The target is cerato-platanin from Agaricaceae: MQFTSTFFALFATVAFTVAQPPAPGALNFDTLYDNPKGTLGSTACSADVGILKGHTTFGSIPNFPHIAGSFLIEGFNSTRCGACYELLYNRADGKQVVIPFTIINTAPAPSFVSSLQGVTDLTGLNRDQFPGDAVISFKEVPSIDCGF

The starting minibinder, our first template, is: MTPTEMLKIFYYKDGGKTEEEFEEALEENPLAALEKLSDKKKALIAEMYLQFKQEEARRKGLPDPTLDEIIEELEESDDPAAPVIKVLVEAKKQ

Modelled complex:
């Protein structure tokens, strides 16, 4: 009886380590990421491999304009290029908004640098209202959540 | 997320440090880390930690912790970065 629970404990341990709570980060924007004709060739994710293979412009990314640079991408051809991250923002009215973003470039820690449209969609704030370095939470989600 | 894990976000990406070297540095002189942080980063770390604790409480169905409760928790913590995070969170009271 106890040995069968050992097997379930190992499975539960794996599931527990995979089901990570969201981590804190910061949100900024760069209108470069609003341009659908912007090229991945200009980013750290320019190798045309993995999940981004065949996507040459920002507009070709399935969930554009929900794309971002992220501190999680350490440099050229990071294994995280094209990874899907849910960003969570707590609006002033108490509403939580959650939107998946495809990460495509570097950014300074602890930042996600989104399109301006992505910031507006997440925060409800226009450009003049957005304070910069807004605190968010993030976690990796399956690529299908970003439309891949 | 622990205080050390929070502070590591800002130092791990600089390269060149193993987790062991980073943790040893914190144990030797934890408050020296404050000298390397800009005022903007200090404010951001504090706000990120506070929001993390709020979200942690909400996932457990608990009320949002007060600033004083968070500071008291940091005072009681054995985490090597807790003194650093405590200084940064205390600055939010002012």
């Amino acid at each position: 009886m106890q040995f069968t629970s050992t097997f379930f404990a190992l499975f539960a341990t794996v599931a527990f380590t995979v089901a990570q709570p969201p981590a804190p980060g910061a949100l900024n924007f760069d209108t470069l990421y609003d341009n659908p004709k912007g090229t991945l060739g200009s980013t750290a994710c320019s190798a045309d491999v993995g999940i981004l293979k065949g996507h040459t412009t920002f507009g070709s990314i399935p969930n554009f304009p929900h794309i971002a640079g992220s501190f999680l991408i350490e440099g050229f051809n990071s294994t995280r290029c094209g990874a899907c991250y849910e960003l969570l923002y707590n609006r002033a009215d108490g509403k939580q908004v959650v939107i998946p973003f495809t990460i495509i470039n570097t950014a300074p820690a602890p930042s996600f640098v989104s399109s301006l449209q992505g910031v507006t969609d997440l925060t409800g704030l226009n450009r003049d209202q957005f304070p910069g370095d807004a605190v968010i939470s993030f976690k990796e989600v399956p690529s299908i959540d970003c439309g891949f | 997320m622990t205080p050390t894990e929070m502070l590591k976000i800002f130092y791990y990406k600089d390269g060149g440090k193993t987790e062991e070297e980073f943790e040893e540095a914190l144990e030797e002189n934890p408050l020296a880390a404050l000298e390397k942080l800009s005022d903007k980063k200090k404010a951001l770390i504090a706000e990120m930690y506070l929001q993390f604790k709020q979200e942690e409480a909400r996932r457990k169905g608990l009320p949002d912790p007060t600033l004083d409760e968070i500071i008291e928790e940091l005072e009681e913590s054995d985490d090597p970065a807790a003194p650093v995070i405590k200084v940064l969170v205390e600055a939010k009271k002012q």

All structures here are computer models, and every binding outcome is predicted from them rather than measured.

## Trial 1: Ile9Met + Lys41Trp + Gln51Asn

Carrying Ile9Met + Lys41Trp + Gln51Asn, the modeled complex appears far less stable than the template. In the template, Ile9 of helix 1 rests on target Phe71 and Pro110, while in helix 4, Lys41 grazes target Ala109 and Gln51 lies against target Val135. The variant cannot be placed reliably, so its contacts offer no explanation.

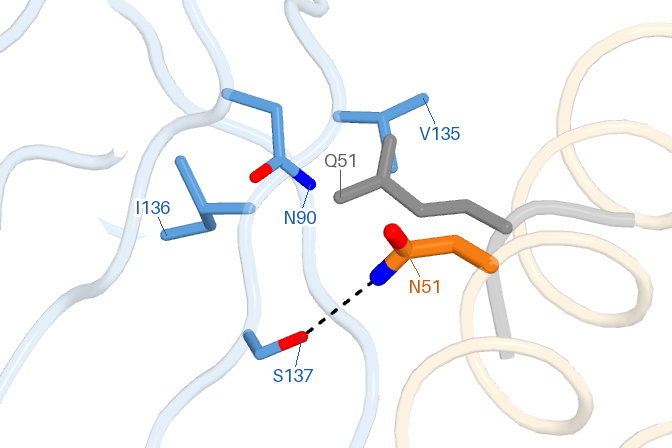
Gln51Asn is shown near target Asn90, Val135 and Ser137, with the old side chain gray, the new one orange and target residues blue. Each close-up shows one of several predicted models, with close polar atoms joined by dashes; the discussion ignores those that don't recur across predictions.

## Trial 2: Leu44Phe + Gln54Ser

Basically, Leu44Phe + Gln54Ser pushes predicted binding sharply downward. Leu44 in helix 4 nestles against target Ala26 and Pro110, whereas Gln54 has no steady partner. A rigid ring may be too bulky at 44, but no dependable model of the variant confirms this.

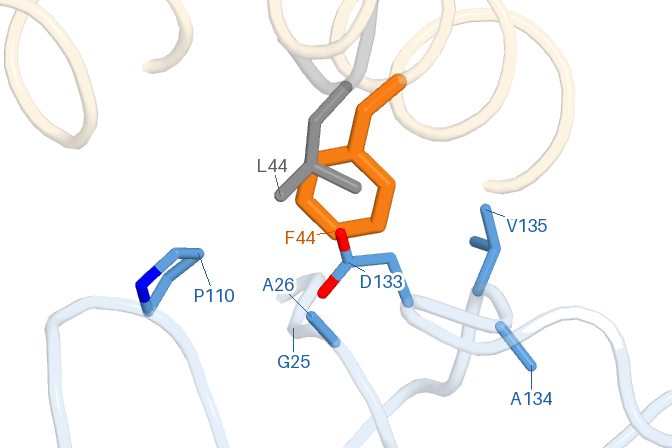
Leu44Phe is shown with target Ala26, Pro110 and Asp133.

## Trial 3: Phe10Ile + Lys13Met

If you make Phe10Ile + Lys13Met, predicted binding goes far down, and the binder's placement becomes uncertain. The mutations remove a ring that covers target Pro110 and a loop lysine that hydrogen-bonds to the backbone of target Phe71. Either loss could outweigh any relief of repulsion between that lysine and target Arg80.

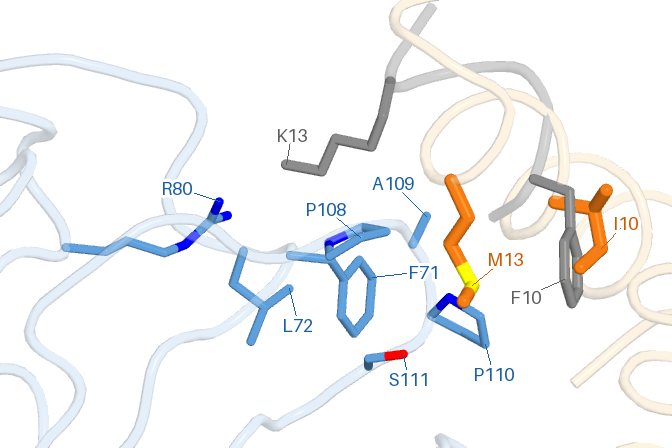
Phe10Ile + Lys13Met is overlaid on the template's pose, near target Phe71, Arg80 and Pro110.

## Trial 4: Asp14Pro

With Asp14Pro, the modeled complex appears less stable than the template. This loop aspartate has no lasting target contact, and proline only brushes target Glu74. The cost may instead come from proline restricting the binder's backbone.

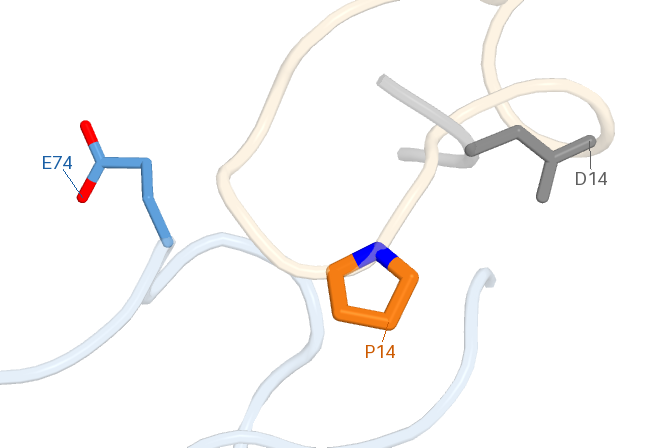
Asp14Pro is shown near target Glu74, with the template overlaid on the new pose.

## Trial 5: Phe52Tyr

Phe52Tyr pushes predicted binding upward, and the variant becomes the template. This helix 4 ring shifts from target Pro24 to Pro21, which binder Glu55 and Glu56 now also touch, although Glu55 loses its hydrogen bond to target Asn90. Aromatic rings pack well against proline, and the added coverage of Pro21 plausibly explains the gain.

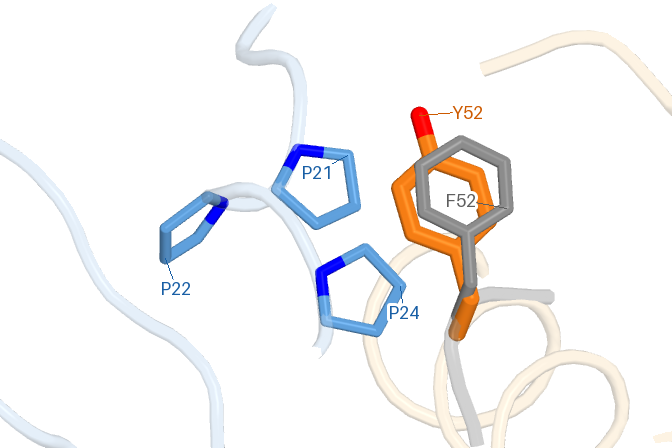
Phe52Tyr is shown with target Pro21, Pro22 and Pro24.

## Trial 6: Gln51Val + Arg59Tyr

Make Gln51Val + Arg59Tyr, and expected binding goes up, so both mutations join the template. Val51 keeps the contact with target Val135, now matching one nonpolar side chain to another. Farther along helix 4, Arg59 touches target Pro21 and hydrogen-bonds to the Gln20 backbone; tyrosine instead bonds to the target's Ala19 backbone and spreads across Ala19, Gln20 and Pro21. Either mutation could be responsible.

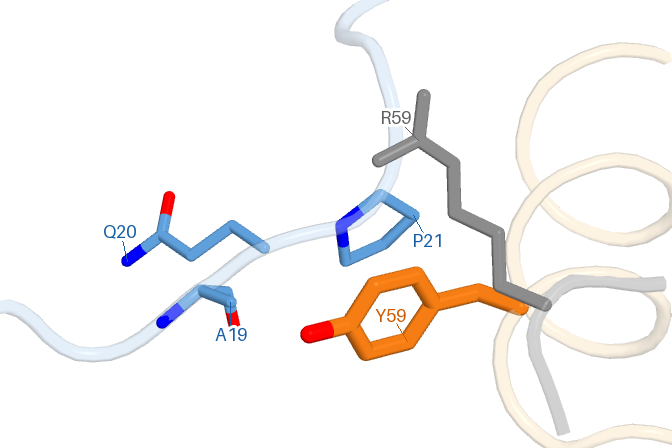
Arg59Tyr is shown by target Ala19, Gln20 and Pro21, with the previous template overlaid on the new pose.

## Trial 7: Met6Phe + Glu56Phe + Tyr59Ile

Carrying Met6Phe + Glu56Phe + Tyr59Ile, the complex is predicted to be far less stable, with no clear binding arrangement. All three positions meet the target's proline-rich stretch: Met6 at Pro24, and Glu56 and Tyr59 at Pro21. Losing the broad ring at 59 may hurt, as may crowding by the new phenylalanines.

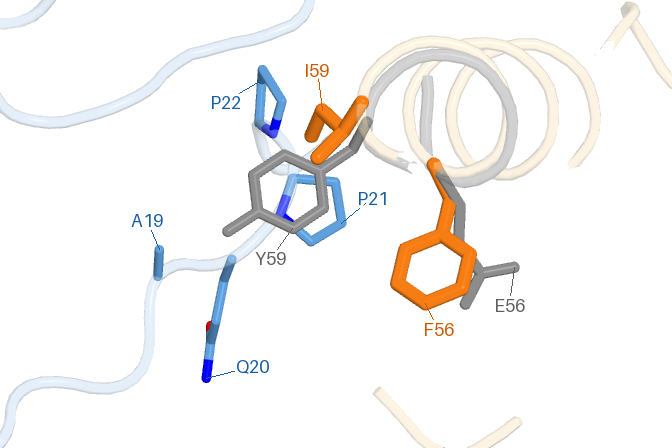
Glu56Phe + Tyr59Ile is overlaid on the template's pose, beside target Ala19 through Pro22.

## Trial 8: Met6Leu + Phe10Tyr + Lys40Asn

Met6Leu + Phe10Tyr + Lys40Asn moves predicted binding essentially nowhere, and the template stays. Leu6 keeps only a faint contact with target Pro24, Tyr10 preserves the ring on target Pro110, and Asn40 gives up a salt bridge to target Asp133. That bridge seems dispensable, unless the other mutations compensate.

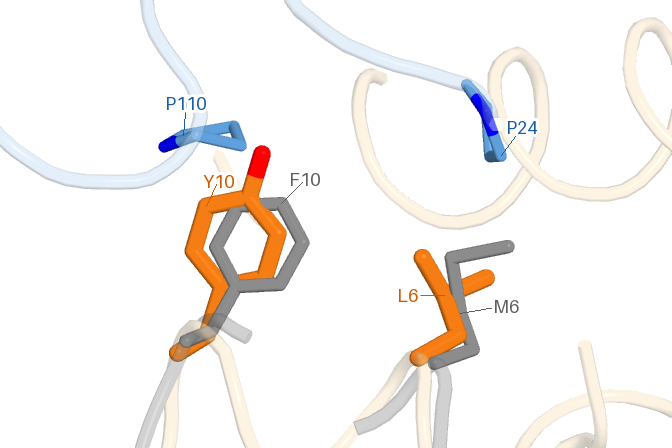
Met6Leu + Phe10Tyr is shown with target Pro24 and Pro110.

## Trial 9: Met48Tyr + Tyr52Phe + Glu55Leu

If you make Met48Tyr + Tyr52Phe + Glu55Leu, computed binding drops steeply, leaving no trustworthy structure. Flexible Met48 fits among target Pro24, Gly25, Pro110 and Val135, where tyrosine may be too large. However, Phe52 also reverses an earlier gain, and Leu55 cannot keep Glu55's hydrogen bond to target Gln96.

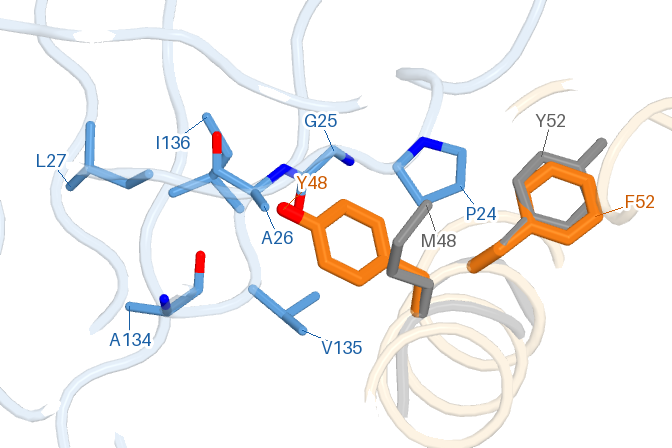
Met48Tyr + Tyr52Phe is overlaid on the template's pose, near target Pro24, Gly25 and Val135.

## Trial 10: Lys40Phe + Tyr52Met + Glu56Lys

With Lys40Phe + Tyr52Met + Glu56Lys, the modeled complex appears much less stable, and its geometry is unresolved. The mutations remove the charge facing target Asp133 and the ring that now spans target Pro21 and Pro24, and reverse a charge beside Pro21. Given trial 8, the lost salt bridge alone is an unlikely explanation.

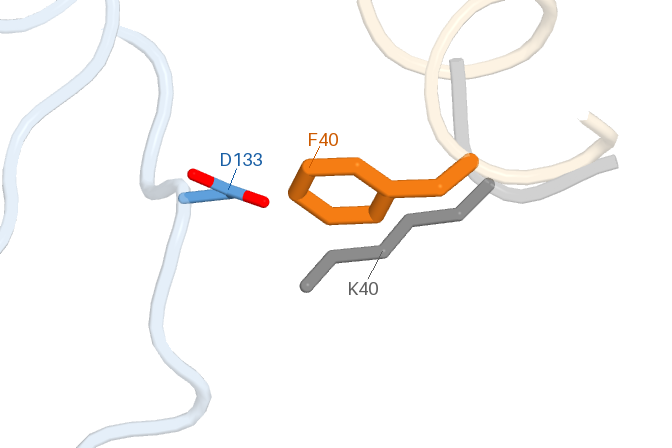
Lys40Phe is overlaid on the template's pose, beside target Asp133.

## Trial 11: Tyr59Phe + Lys60Tyr + Glu69Asp

Basically, Tyr59Phe + Lys60Tyr + Glu69Asp pushes predicted binding upward, giving a new template. Phe59 still covers target Ala19, Gln20 and Pro21 without tyrosine's hydrogen bond, suggesting that the ring is what matters. Tyr60 just reaches target Pro21, unlike the lysine, and position 69 in helix 5 stays out of contact. These small differences do not clearly explain the gain.

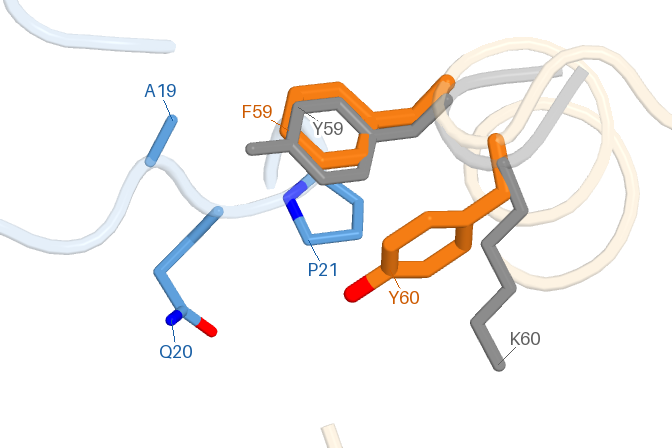
Tyr59Phe + Lys60Tyr is shown with target Ala19, Gln20 and Pro21.

## Trial 12: Met6Phe + Asp14Pro + Lys41Arg

Make Met6Phe + Asp14Pro + Lys41Arg, and predicted binding goes down. Phe6 retains the packing on target Pro24, and Arg41 adds a hydrogen bond to the backbone of target Ala109. Pro14, again skimming target Glu74, is a reasonable suspect because it is unfavorable alone.

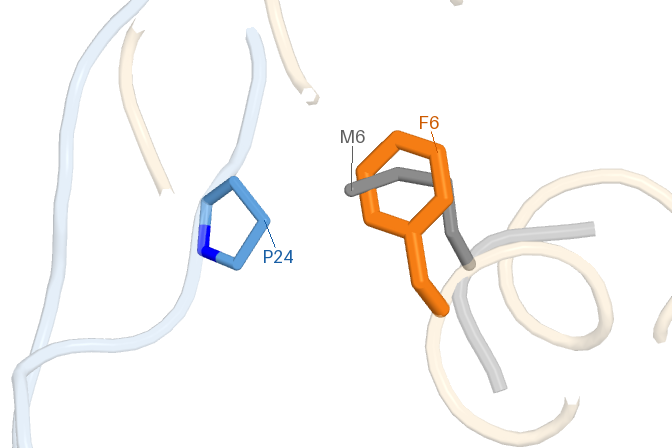
Met6Phe is shown with target Pro24.

## Trial 13: Leu26Phe + Glu55Gln + Phe59Asn

Carrying Leu26Phe + Glu55Gln + Phe59Asn, the modeled complex appears far less stable than the template. Position 26 in helix 2 remains off the interface. Gln55 keeps a hydrogen bond to target Gln96, but binder positions 54 and 55 both lose theirs to target Asn90. Asn59 trades the ring's packing for a backbone hydrogen bond to target Ala19, probably a poor exchange.

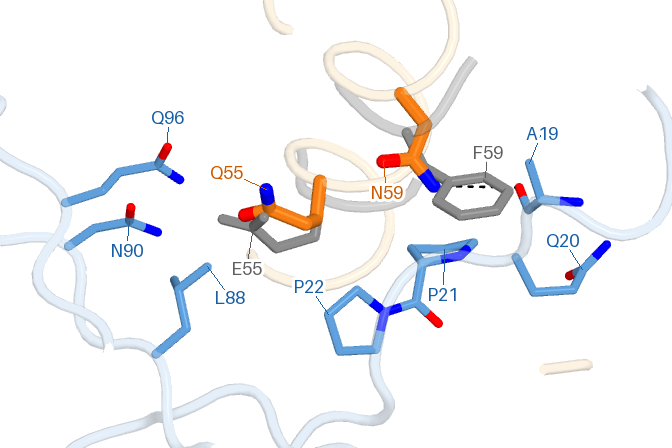
Glu55Gln + Phe59Asn is shown with target Ala19, Pro21, Asn90 and Gln96.

## Trial 14: Glu55Asn + Phe59Ile

Glu55Asn + Phe59Ile pushes expected binding downward. Asn55 keeps hydrogen bonds to target Asn90 and Gln96 and adds one to Ser137, but leaves Pro22. Ile59 holds target Pro21 while uncovering Ala19 and Gln20. The new polar contact apparently cannot make up for the losses.

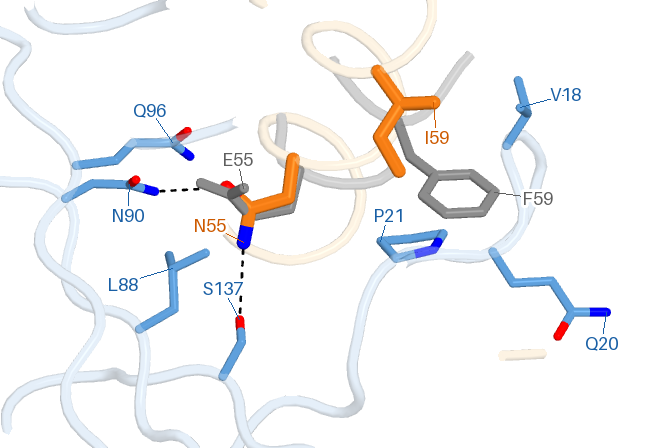
Glu55Asn + Phe59Ile is shown with target Pro21, Asn90, Gln96 and Ser137.

## Trial 15: Phe59Arg

If you make Phe59Arg, predicted binding goes down. Arginine packs against target Pro21 alone and brings a positive charge near target Lys139, while binder Gln54 loses its bond to target Asn90. This single mutation isolates position 59 and supports a preference for a broad, uncharged ring.

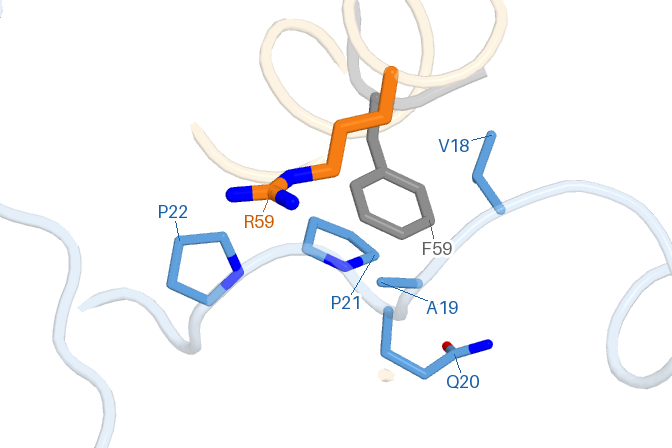
Phe59Arg is shown by target Val18 through Pro22, with the template overlaid on the new pose.

## Trial 16: Lys40Asn + Val51Tyr + Glu55Gln

With Lys40Asn + Val51Tyr + Glu55Gln, the computed complex appears far less stable. Tyr51 extends beyond target Val135 to Ile136 and hydrogen-bonds to Ser137. Meanwhile, Asn40 loses the bridge to target Asp133, Gln55 leaves target Pro22 and Gln96, and binder Gln54 and Arg58 lose their bonds to target Asn90. The large ring may gain its contacts at its neighbors' expense, though Glu55Gln also features in trial 13's steep drop.

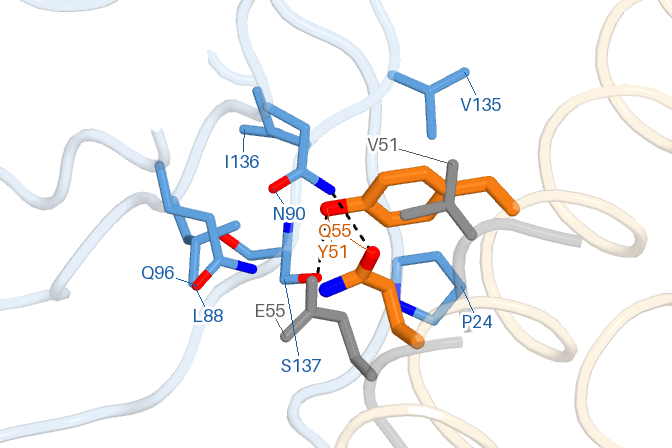
Val51Tyr + Glu55Gln is shown with target Asn90, Gln96, Val135 and Ser137.

## Trial 17: Leu62Glu

Basically, Leu62Glu leaves predicted binding where it is, and the template stays. Neither side chain at this loop position steadily touches the target, which probably explains the indifference.

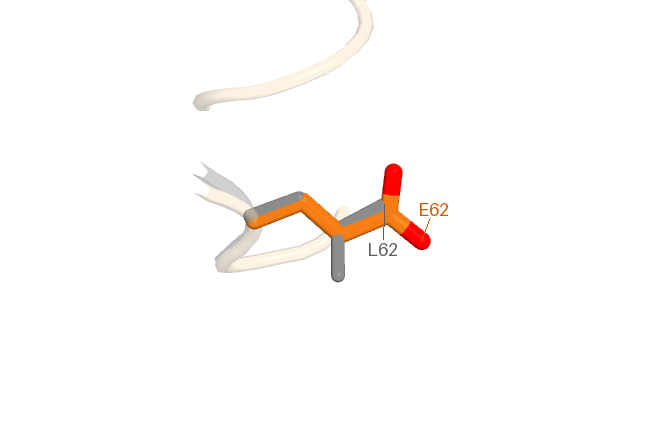
Leu62Glu is shown with no target residue close enough to draw.

## Trial 18: Met1Gly + Glu47Arg

Make Met1Gly + Glu47Arg, and expected binding goes down. Arg47 keeps glutamate's contact with target Val135 and adds a hydrogen bond to the backbone of target Asp133, while Gly1 gives up methionine's packing on target Pro24. That loss may dominate, but neither mutation is tested alone.

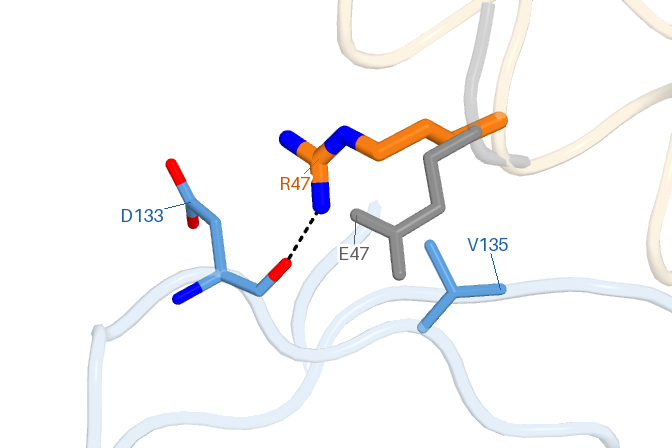
Glu47Arg is shown with target Asp133 and Val135.

## The resulting design

The best design comes from trial 11 and is predicted to bind far better than the start. It carries Gln51Val + Phe52Tyr + Arg59Phe + Lys60Tyr + Glu69Asp: MTPTEMLKIFYYKDGGKTEEEFEEALEENPLAALEKLSDKKKALIAEMYLVYKQEEARFYGLPDPTLDDIIEELEESDDPAAPVIKVLVEAKKQ

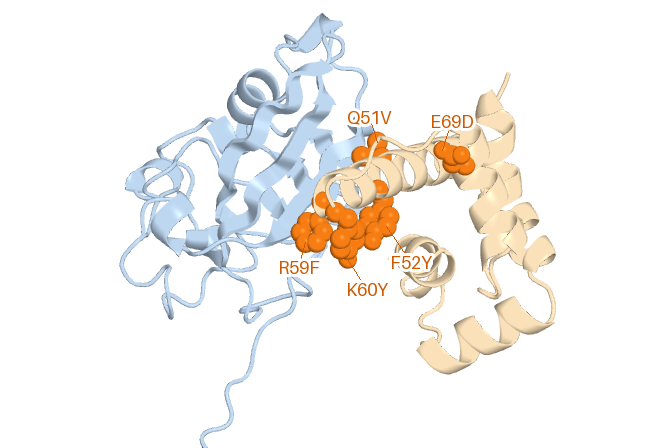
The whole complex shows the target in pale blue, the binder in pale orange and side chains that differ from the start as orange spheres.

The predictions favor a binder whose helix 4 covers the target's Ala19 to Pro24 stretch with aromatic rings, tyrosine at 52 and phenylalanine at 59. They also favor keeping nonpolar Leu44, Met48 and Val51 over the patch around target Pro110 and Val135, though these positions are only mutated alongside others. Binder Met1 and Met6 add packing on target Pro24, as Ile9 and Phe10 do on Pro110. Polar Gln54, Glu55 and Arg58 hydrogen-bond to target Asn90, with Glu55 also reaching target Gln96, while Lys40's salt bridge looks less important.

The models argue against proline at 14 and against losing the ring at 59. More tentatively, they discourage bulky rings at 44, 48 and 51, and new hydrogen bonds that come at the cost of existing packing.